Target, an anti-sigma factor antagonist: MTTIEVDENEYGAWTVLRVRGEMDLVTSPRIRKSVHAAVAGGRHDLVIDLSGVRFCDSSGVGVLIATRRLLRSCGGRLRLILPDEQDGHVARVLAALGVQRLFEVYEDVPDALPEPAGPAGTTGPSAPGGSAGASGADFPGQRVSDRIAP

Starting design, a 91-residue minibinder: SPEEEFKNSYLNPLNYAAKLFLKDYEEEDLDGIAFFISRIFYAFFLFTGNEKLFKEFKKEGLEIVKKNASHLPKKDYDYLISFVKELIAKI

Folding the sequences together gives this model.
């Protein structure tokens, strides 16, 4: 029986959804529900940590794409942590589906979170939201036809 | 059959994913949607390495995309389907 666990933790304005198990047609709606609940609760900056995912297919990636689109519609951001390429199947599926080109990808949760800037009263030196998630992760309006190579 | 089971493990997720992000599409999303859909076909070919099975998958998979895109304005539908076909042909 395929299963999925989604754990939610808050770190300042960011919410981390840690996903473990199998992302398939049966389980991917659980991720979608967690994302919608976070957004309904006013949490618009998300990290989805997939490092514990053992299986993923196009239905799972479709949920990630829908999540990115939802967050952008409310001015939010989506950051991903992917399984190691050395994990085999999942890493190869995500690479084949172009996830590294479609999303802002980080090595782990501390890397994906902005550094605390001290008291929230002043200028953070943090780069514009695009420094770690360059425009190459921007799905809408980007022509990608030349990036699908044999 | 094992071939049919393998094909179905890609067709059903394709249907779910296509329905999911074509339901509330925006015109600006069509290129990205076509890209992702074509990558599903690419992944199928990459993991099967089977040209005959891929030919069958292309036919059935494209019908799934058309079904889920049927609510789009004609201009956007024609653009999406044409672009997906173009991208798939490069595989």
């Amino acid at each position: 029986m395929t299963t999925i666990e989604v754990d939610e933790n808050e770190y300042g304005a960011w919410t981390v959804l840690r996903v473990r198990g199998e992302m398939d047609l049966v389980t991917s709606p659980r991720i979608r529900k967690s994302v919608h609940a976070a957004v309904a609760g006013g949490r618009h900056d998300l990290v989805i940590d997939l490092s514990g995912v053992r299986f993923c297919d196009s239905s799972g990636v479709g949920v990630l794409i829908a999540t990115r689109r939802l967050l952008r519609s409310c001015g939010g951001r989506l950051r991903l942590i992917l399984p190691d390429e050395q994990d085999g199947h999942v890493a190869r599926v995500l690479a084949a589906l172009g996830v590294q080109r479609l999303f802002e990808v980080y090595e782990d949760v501390p890397d994906a979170l902005p550094e605390p800037a001290g008291p929230a009263g002043t200028t953070g030196p943090s780069a514009p939201g695009g420094s770690a998630g360059a425009s190459g992760a921007d799905f809408p309006g980007q022509r990608v036809s030349d990036r699908i190579a044999p | 059959s094992p071939e049919e089971e393998f094909k179905n493990s890609y067709l059903n997720p394709l249907n779910y994913a296509a329905k999911l992000f074509l339901k509330d599409y925006e015109e600006e999303d069509l290129d990205g949607i076509a890209f992702f859909i074509s990558r599903i076909f690419y992944a199928f070919f990459l993991f099967t390495g089977n040209e005959k099975l891929f030919k069958e998958f292309k036919k059935e998979g494209l019908e799934i995309v058309k079904k889920n895109a049927s609510h789009l304005p004609k201009k956007d539908y024609d653009y999406l389907i044409s672009f997906v076909k173009e991208l798939i042909a490069k595989i």

The site on the target is mostly helical. It includes small residues (S58, S59, G62), hydrophobic ones (V61, I65, A96, L97, L102) and several arginines. The binder's first helix lies along the target from D57 to R69, while its second also reaches the stretch from R92 to L102. All structures and binding outcomes here come from computed models of the complex, and none is measured.

## Variant 1: F21L

Q: What verdict does F21L get for binding the target?

A: Unfavourable; predicted binding falls sharply. In the starting design, binder F21 rests against target I65, and its backbone hydrogen-bonds to target R69. With leucine, the binder has no reliable placement, suggesting that the larger aromatic ring helps seat the first helix. The starting design remains the parent, the design on which the next variant is built.

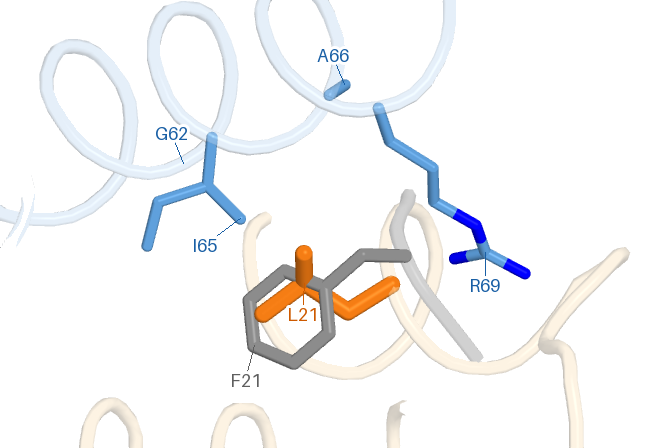
F21L is overlaid on the parent's pose, with the old side chain gray, the new one orange and target G62, I65, A66 and R69 blue. In every panel, a dashed line is a polar contact in that particular model; the text goes by what most predictions agree on, which may be fewer bonds.

## Variant 2: D31P/F36E

Q: Is D31P/F36E likely to hurt the interaction?

A: Yes, it is predicted to hurt badly, and the parent stays. Binder D31 has no steady target contact, whereas F36 covers target S58, V61, G62, I65 and L97. No convincing complex forms in the model. Glutamate may bury a charge in a hydrophobic patch, and proline may distort the second helix, but their effects cannot be separated.

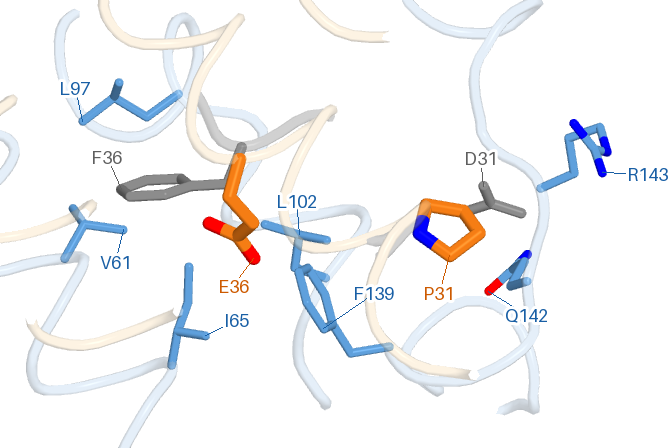
D31P/F36E is overlaid on the parent's pose near target V61, I65, L97 and L102.

## Variant 3: F35W

Q: Is the F35W variant predicted to be the better binder?

A: Yes, predicted better. On the binder's second helix, F35 touches target L102 and I148. Tryptophan keeps L102 and meets target G98 and P140 in place of I148, while binder F36 loses target S58. The broader ring plausibly covers this surface more fully. F35W is carried forward.

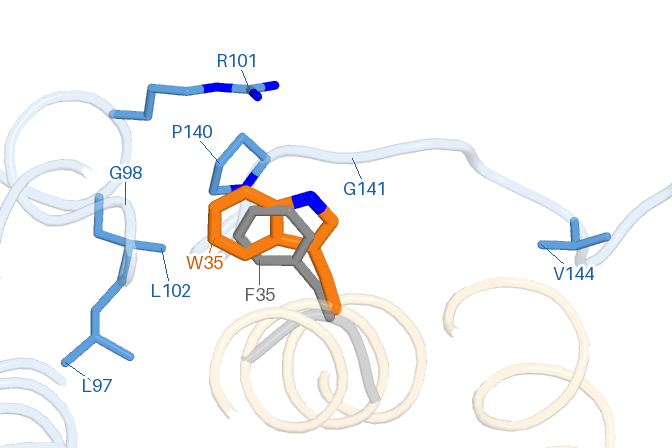
F35W is shown with target L97, G98, R101, L102 and P140.

## Variant 4: F36I/T48S

Q: Can F36I/T48S be regarded as beneficial for engaging the target?

A: Yes, it is predicted to be beneficial. Binder F36 contacts target V61, G62, I65 and L97, whereas isoleucine sits against V61 and L102. Binder P13 trades target S59 for L25, and the backbones of binder P13 and L14 gain hydrogen bonds to target S58. A smaller hydrophobic residue may let the helices settle differently. Binder position 48 has no steady contact either way, but may still contribute. Both substitutions join the parent.

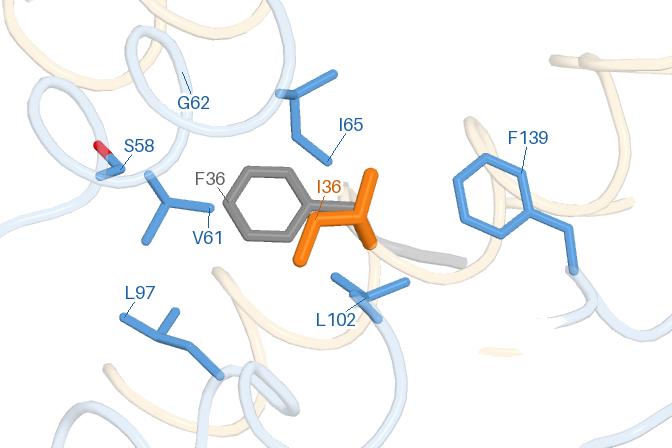
F36I is shown with target V61, G62, I65, L97 and L102.

## Variant 5: F21L

Q: What is the verdict on F21L in this new parent?

A: Unfavourable; computed binding drops steeply. Leucine keeps the contact with target I65 and the backbone bond to target R69, but misses target G62, which F21 now reaches. Binder L14 and A17 also lose target S58, and P13 loses target L25, although binder I36 gains target I65. The ring probably helps position the whole first helix, and F21 stays.

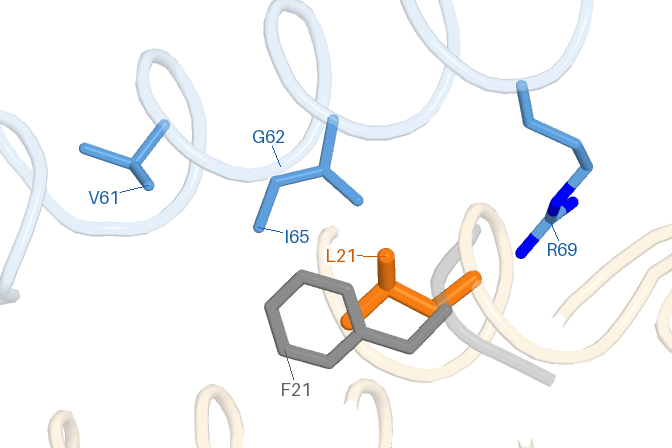
F21L is shown with target V61, G62, I65 and R69.

## Variant 6: L20V/I33F

Q: Would L20V/I33F be expected to harm the interaction?

A: Yes, severe harm is expected, and neither substitution is kept. Binder L20 nestles among target R32, G62, V63 and A66, with a backbone bond to R69, which binder I33 only grazes. The variant's placement is uncertain. Valine may be too short, phenylalanine too bulky, or both.

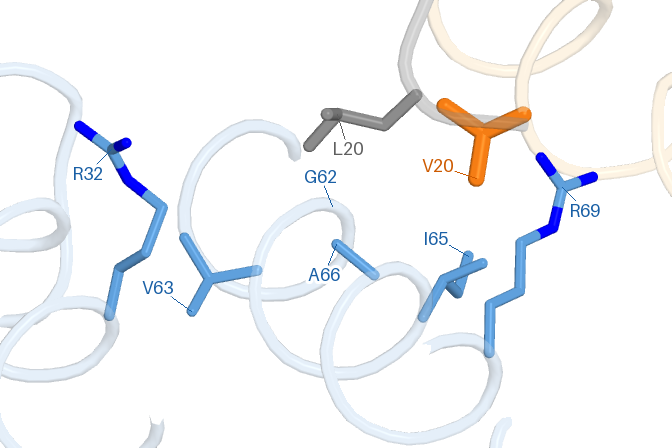
L20V is shown with target R32, G62, V63, A66 and R69.

## Variant 7: L14G/F21L

Q: Does L14G/F21L make the better predicted binder?

A: No, predicted far worse, so the parent stands. Binder L14 bonds through its backbone to target S58, and F21 lies against target G62 and I65. The variant finds no dependable pose. Glycine could loosen the first helix, but F21L alone is already very damaging, so the cost of L14G is unknown.

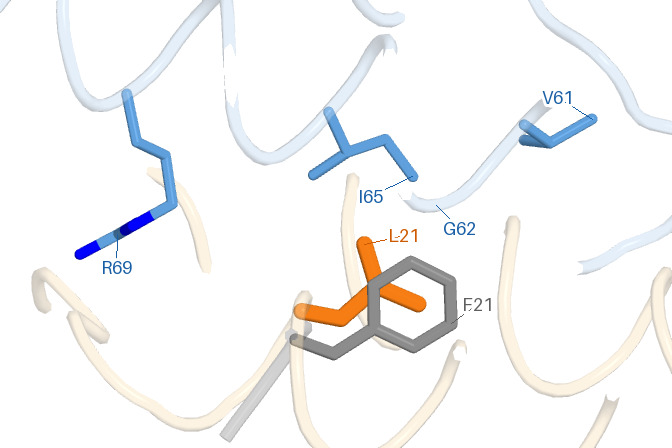
The F21L substitution of this pair appears beside target V61, G62, I65 and R69.

## Variant 8: P13S/W35Y

Q: Does P13S/W35Y benefit engagement of the target?

A: No, it is modelled as highly detrimental and is dropped. Binder P13 touches target L25 and D57 and bonds through its backbone to S58. In this parent, binder W35 spans target G98, R101, L102 and V144. The variant cannot be placed with confidence, perhaps for lack of proline's rigidity, tryptophan's breadth or both.

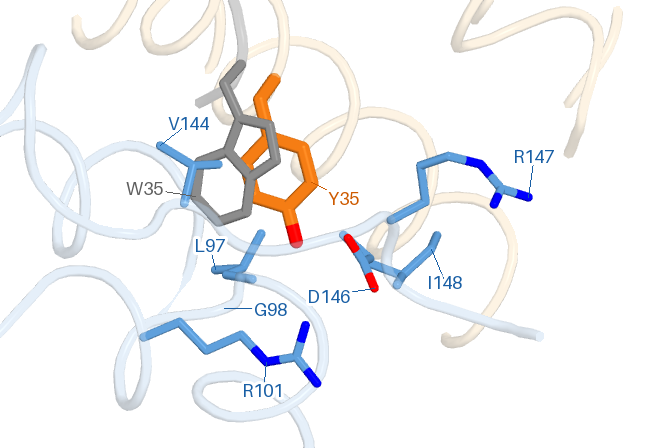
W35Y is shown with target L97, G98, R101 and V144.

## Variant 9: R39Q

Q: How would you judge R39Q for binding?

A: Unfavourable; predicted binding goes far down. Binder R39 hydrogen-bonds to the backbone of target A96 and leans on L97. With glutamine, no clear binding mode emerges. Arginine's reach and positive charge probably suit a backbone carbonyl near the end of a target helix better than a shorter, neutral amide does. R39 is retained.

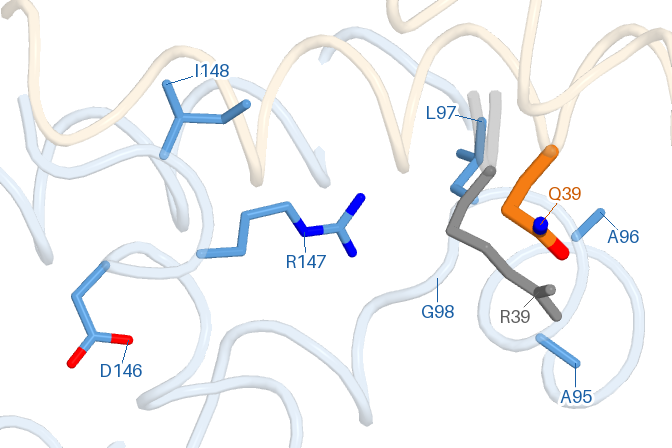
R39Q is shown with target A95, A96, L97 and G98.

## Variant 10: L22D

Q: Could you say whether L22D is likely to hurt the interaction?

A: Yes, the predicted damage is large, and leucine stays. Binder L22 only brushes target R69, so direct contacts do not explain why the variant lacks a reliable pose. Aspartate may destabilise the first helix or its packing within the binder.

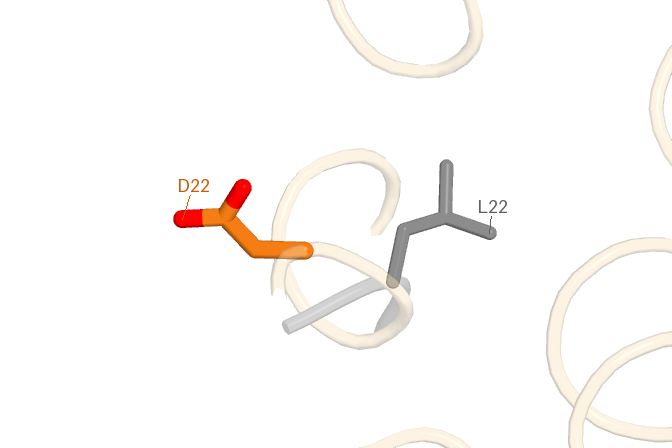
L22D is overlaid on the parent's pose, with no target residue near enough to draw.

## Variant 11: D29T/E86I

Q: Is D29T/E86I predicted to bind better than the parent?

A: No, predicted much worse, and it is set aside. Binder D29 lies at the edge of contact with target R69 and R72, while E86, on the binder's fourth helix, makes no steady contact. The modelled complex becomes uncertain. Losing a negative charge near two arginines is a plausible cause, though E86I may contribute.

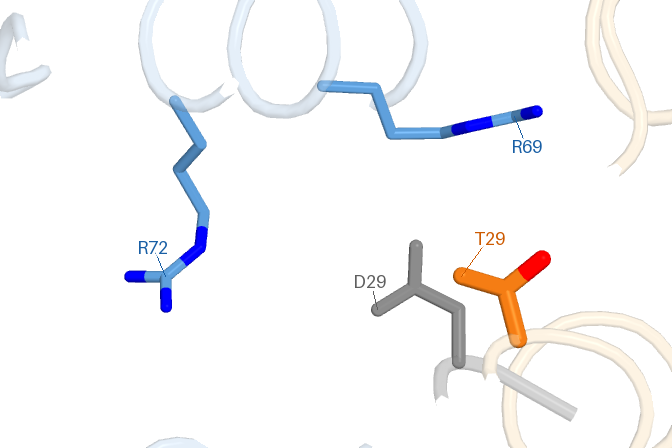
D29T is shown with target R69 and R72.

## Variant 12: A17T/F83I

Q: Can A17T/F83I be counted as beneficial?

A: No, it is predicted to be detrimental and is not kept. Binder A17 sits against target S58, and threonine hydrogen-bonds to that residue's backbone. The binder shifts, and although its P13 and I36 gain contacts, its L20 loses target V63, and its L14 and F21 lose their backbone bonds to target S58 and R69. Threonine may crowd a tight spot, but an indirect effect from binder position 83, which has no steady target contact, is also possible.

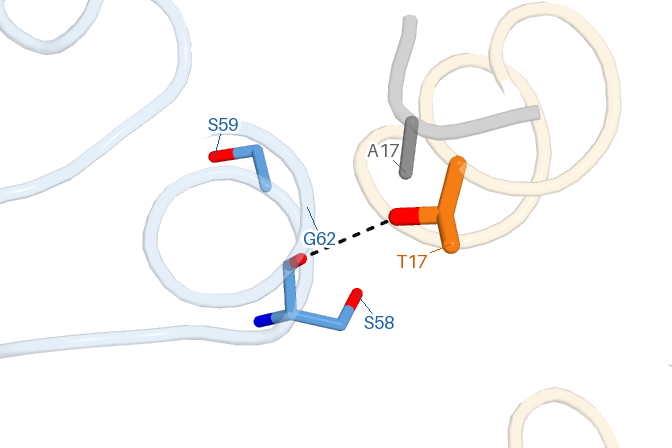
A17T is shown with target S58, S59 and G62.

## Variant 13: I40Y/L87Y

Q: What verdict would you give I40Y/L87Y?

A: Unfavourable; expected binding falls greatly, and the parent is unchanged. Binder I40 fits against target S58 and L97, while binder L87 has no steady target contact. The variant has no trustworthy pose. Tyrosine could overfill the interface at 40 or disturb the binder's fold at 87.

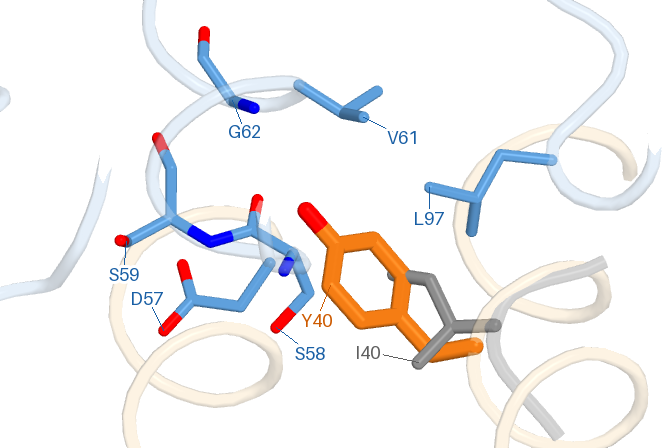
I40Y is overlaid on the parent's pose near target D57, S58, V61 and L97.

## Variant 14: G32E

Q: Is G32E likely to weaken the interaction?

A: No, it is predicted to help. Binder G32 makes no steady contact, whereas glutamate forms a salt bridge with target R68 and rests against L102. Binder P13 loses target L25, but the added charge pairing and packing apparently outweigh that. Replacing glycine may also steady the second helix. G32E enters the parent.

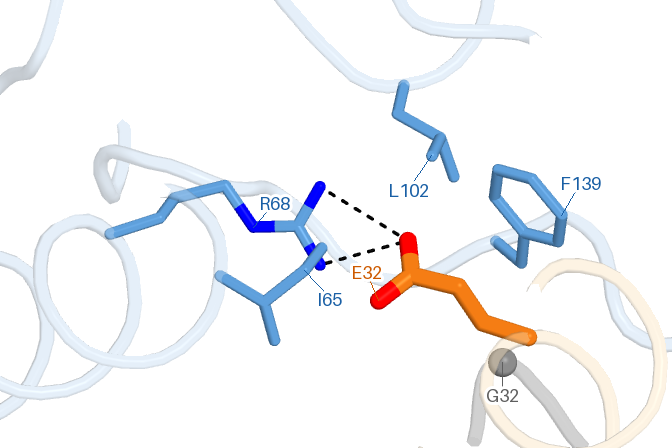
G32E is shown with target I65, R68, L102 and F139.

## Variant 15: E28Y

Q: Is the E28Y variant the better predicted binder?

A: No, predicted far worse, and E28 stays. Neither side chain contacts the target steadily, so the cause is unclear. Elsewhere, binder P13 and L14 lose their backbone bonds to target S58, and binder A17 loses its contact there, while P13 instead presses against target S58 and S59. Removing negative charge near the target's arginines may alter how the binder sits.

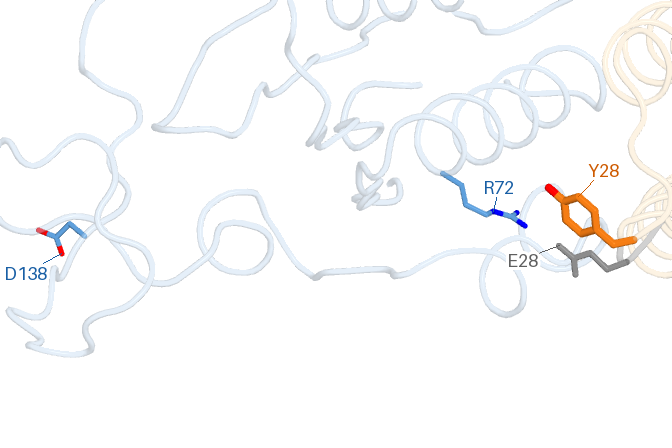
E28Y is shown with target R72 and D138.

## The resulting design

The best design carries G32E/F35W/F36I/T48S. It is predicted to bind far better than the start, with a confidently modelled interface.

Its sequence: SPEEEFKNSYLNPLNYAAKLFLKDYEEEDLDEIAWIISRIFYAFFLFSGNEKLFKEFKKEGLEIVKKNASHLPKKDYDYLISFVKELIAKI

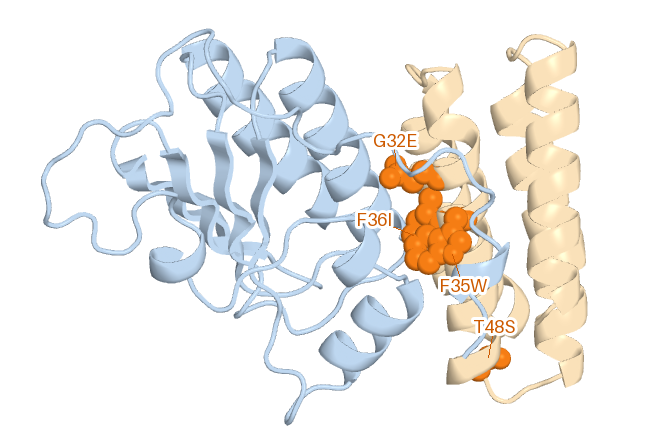
The final complex shows the target in pale blue, the binder in pale orange and the G32E/F35W/F36I/T48S side chains as orange spheres.

## What this target wants

On the binder's first helix, the predictions favour aromatic F21 against target G62 and I65, alongside hydrophobic packing from binder Y16 and L20. Binder P13, L14 and a small A17 sit closely around target S58, although the evidence at 13, 14, 17 and 20 comes from paired substitutions.

On the second helix, they favour broad W35 near target G98 and L102, and R39 reaching the backbone of target A95 and A96. Paired variants suggest compact hydrophobic side chains at binder positions 36 and 40. Acidic residues suit the target's arginines, with binder E32 pairing with R68 and binder D29 with R69 and R72.

The predictions argue against leucine at binder position 21, aspartate at 22, tyrosine at 28 and glutamine at 39, and less certainly against charge at 36 or extra bulk at 17 and 40. As positions 22 and 28 show, a residue with little target contact is not necessarily free to change.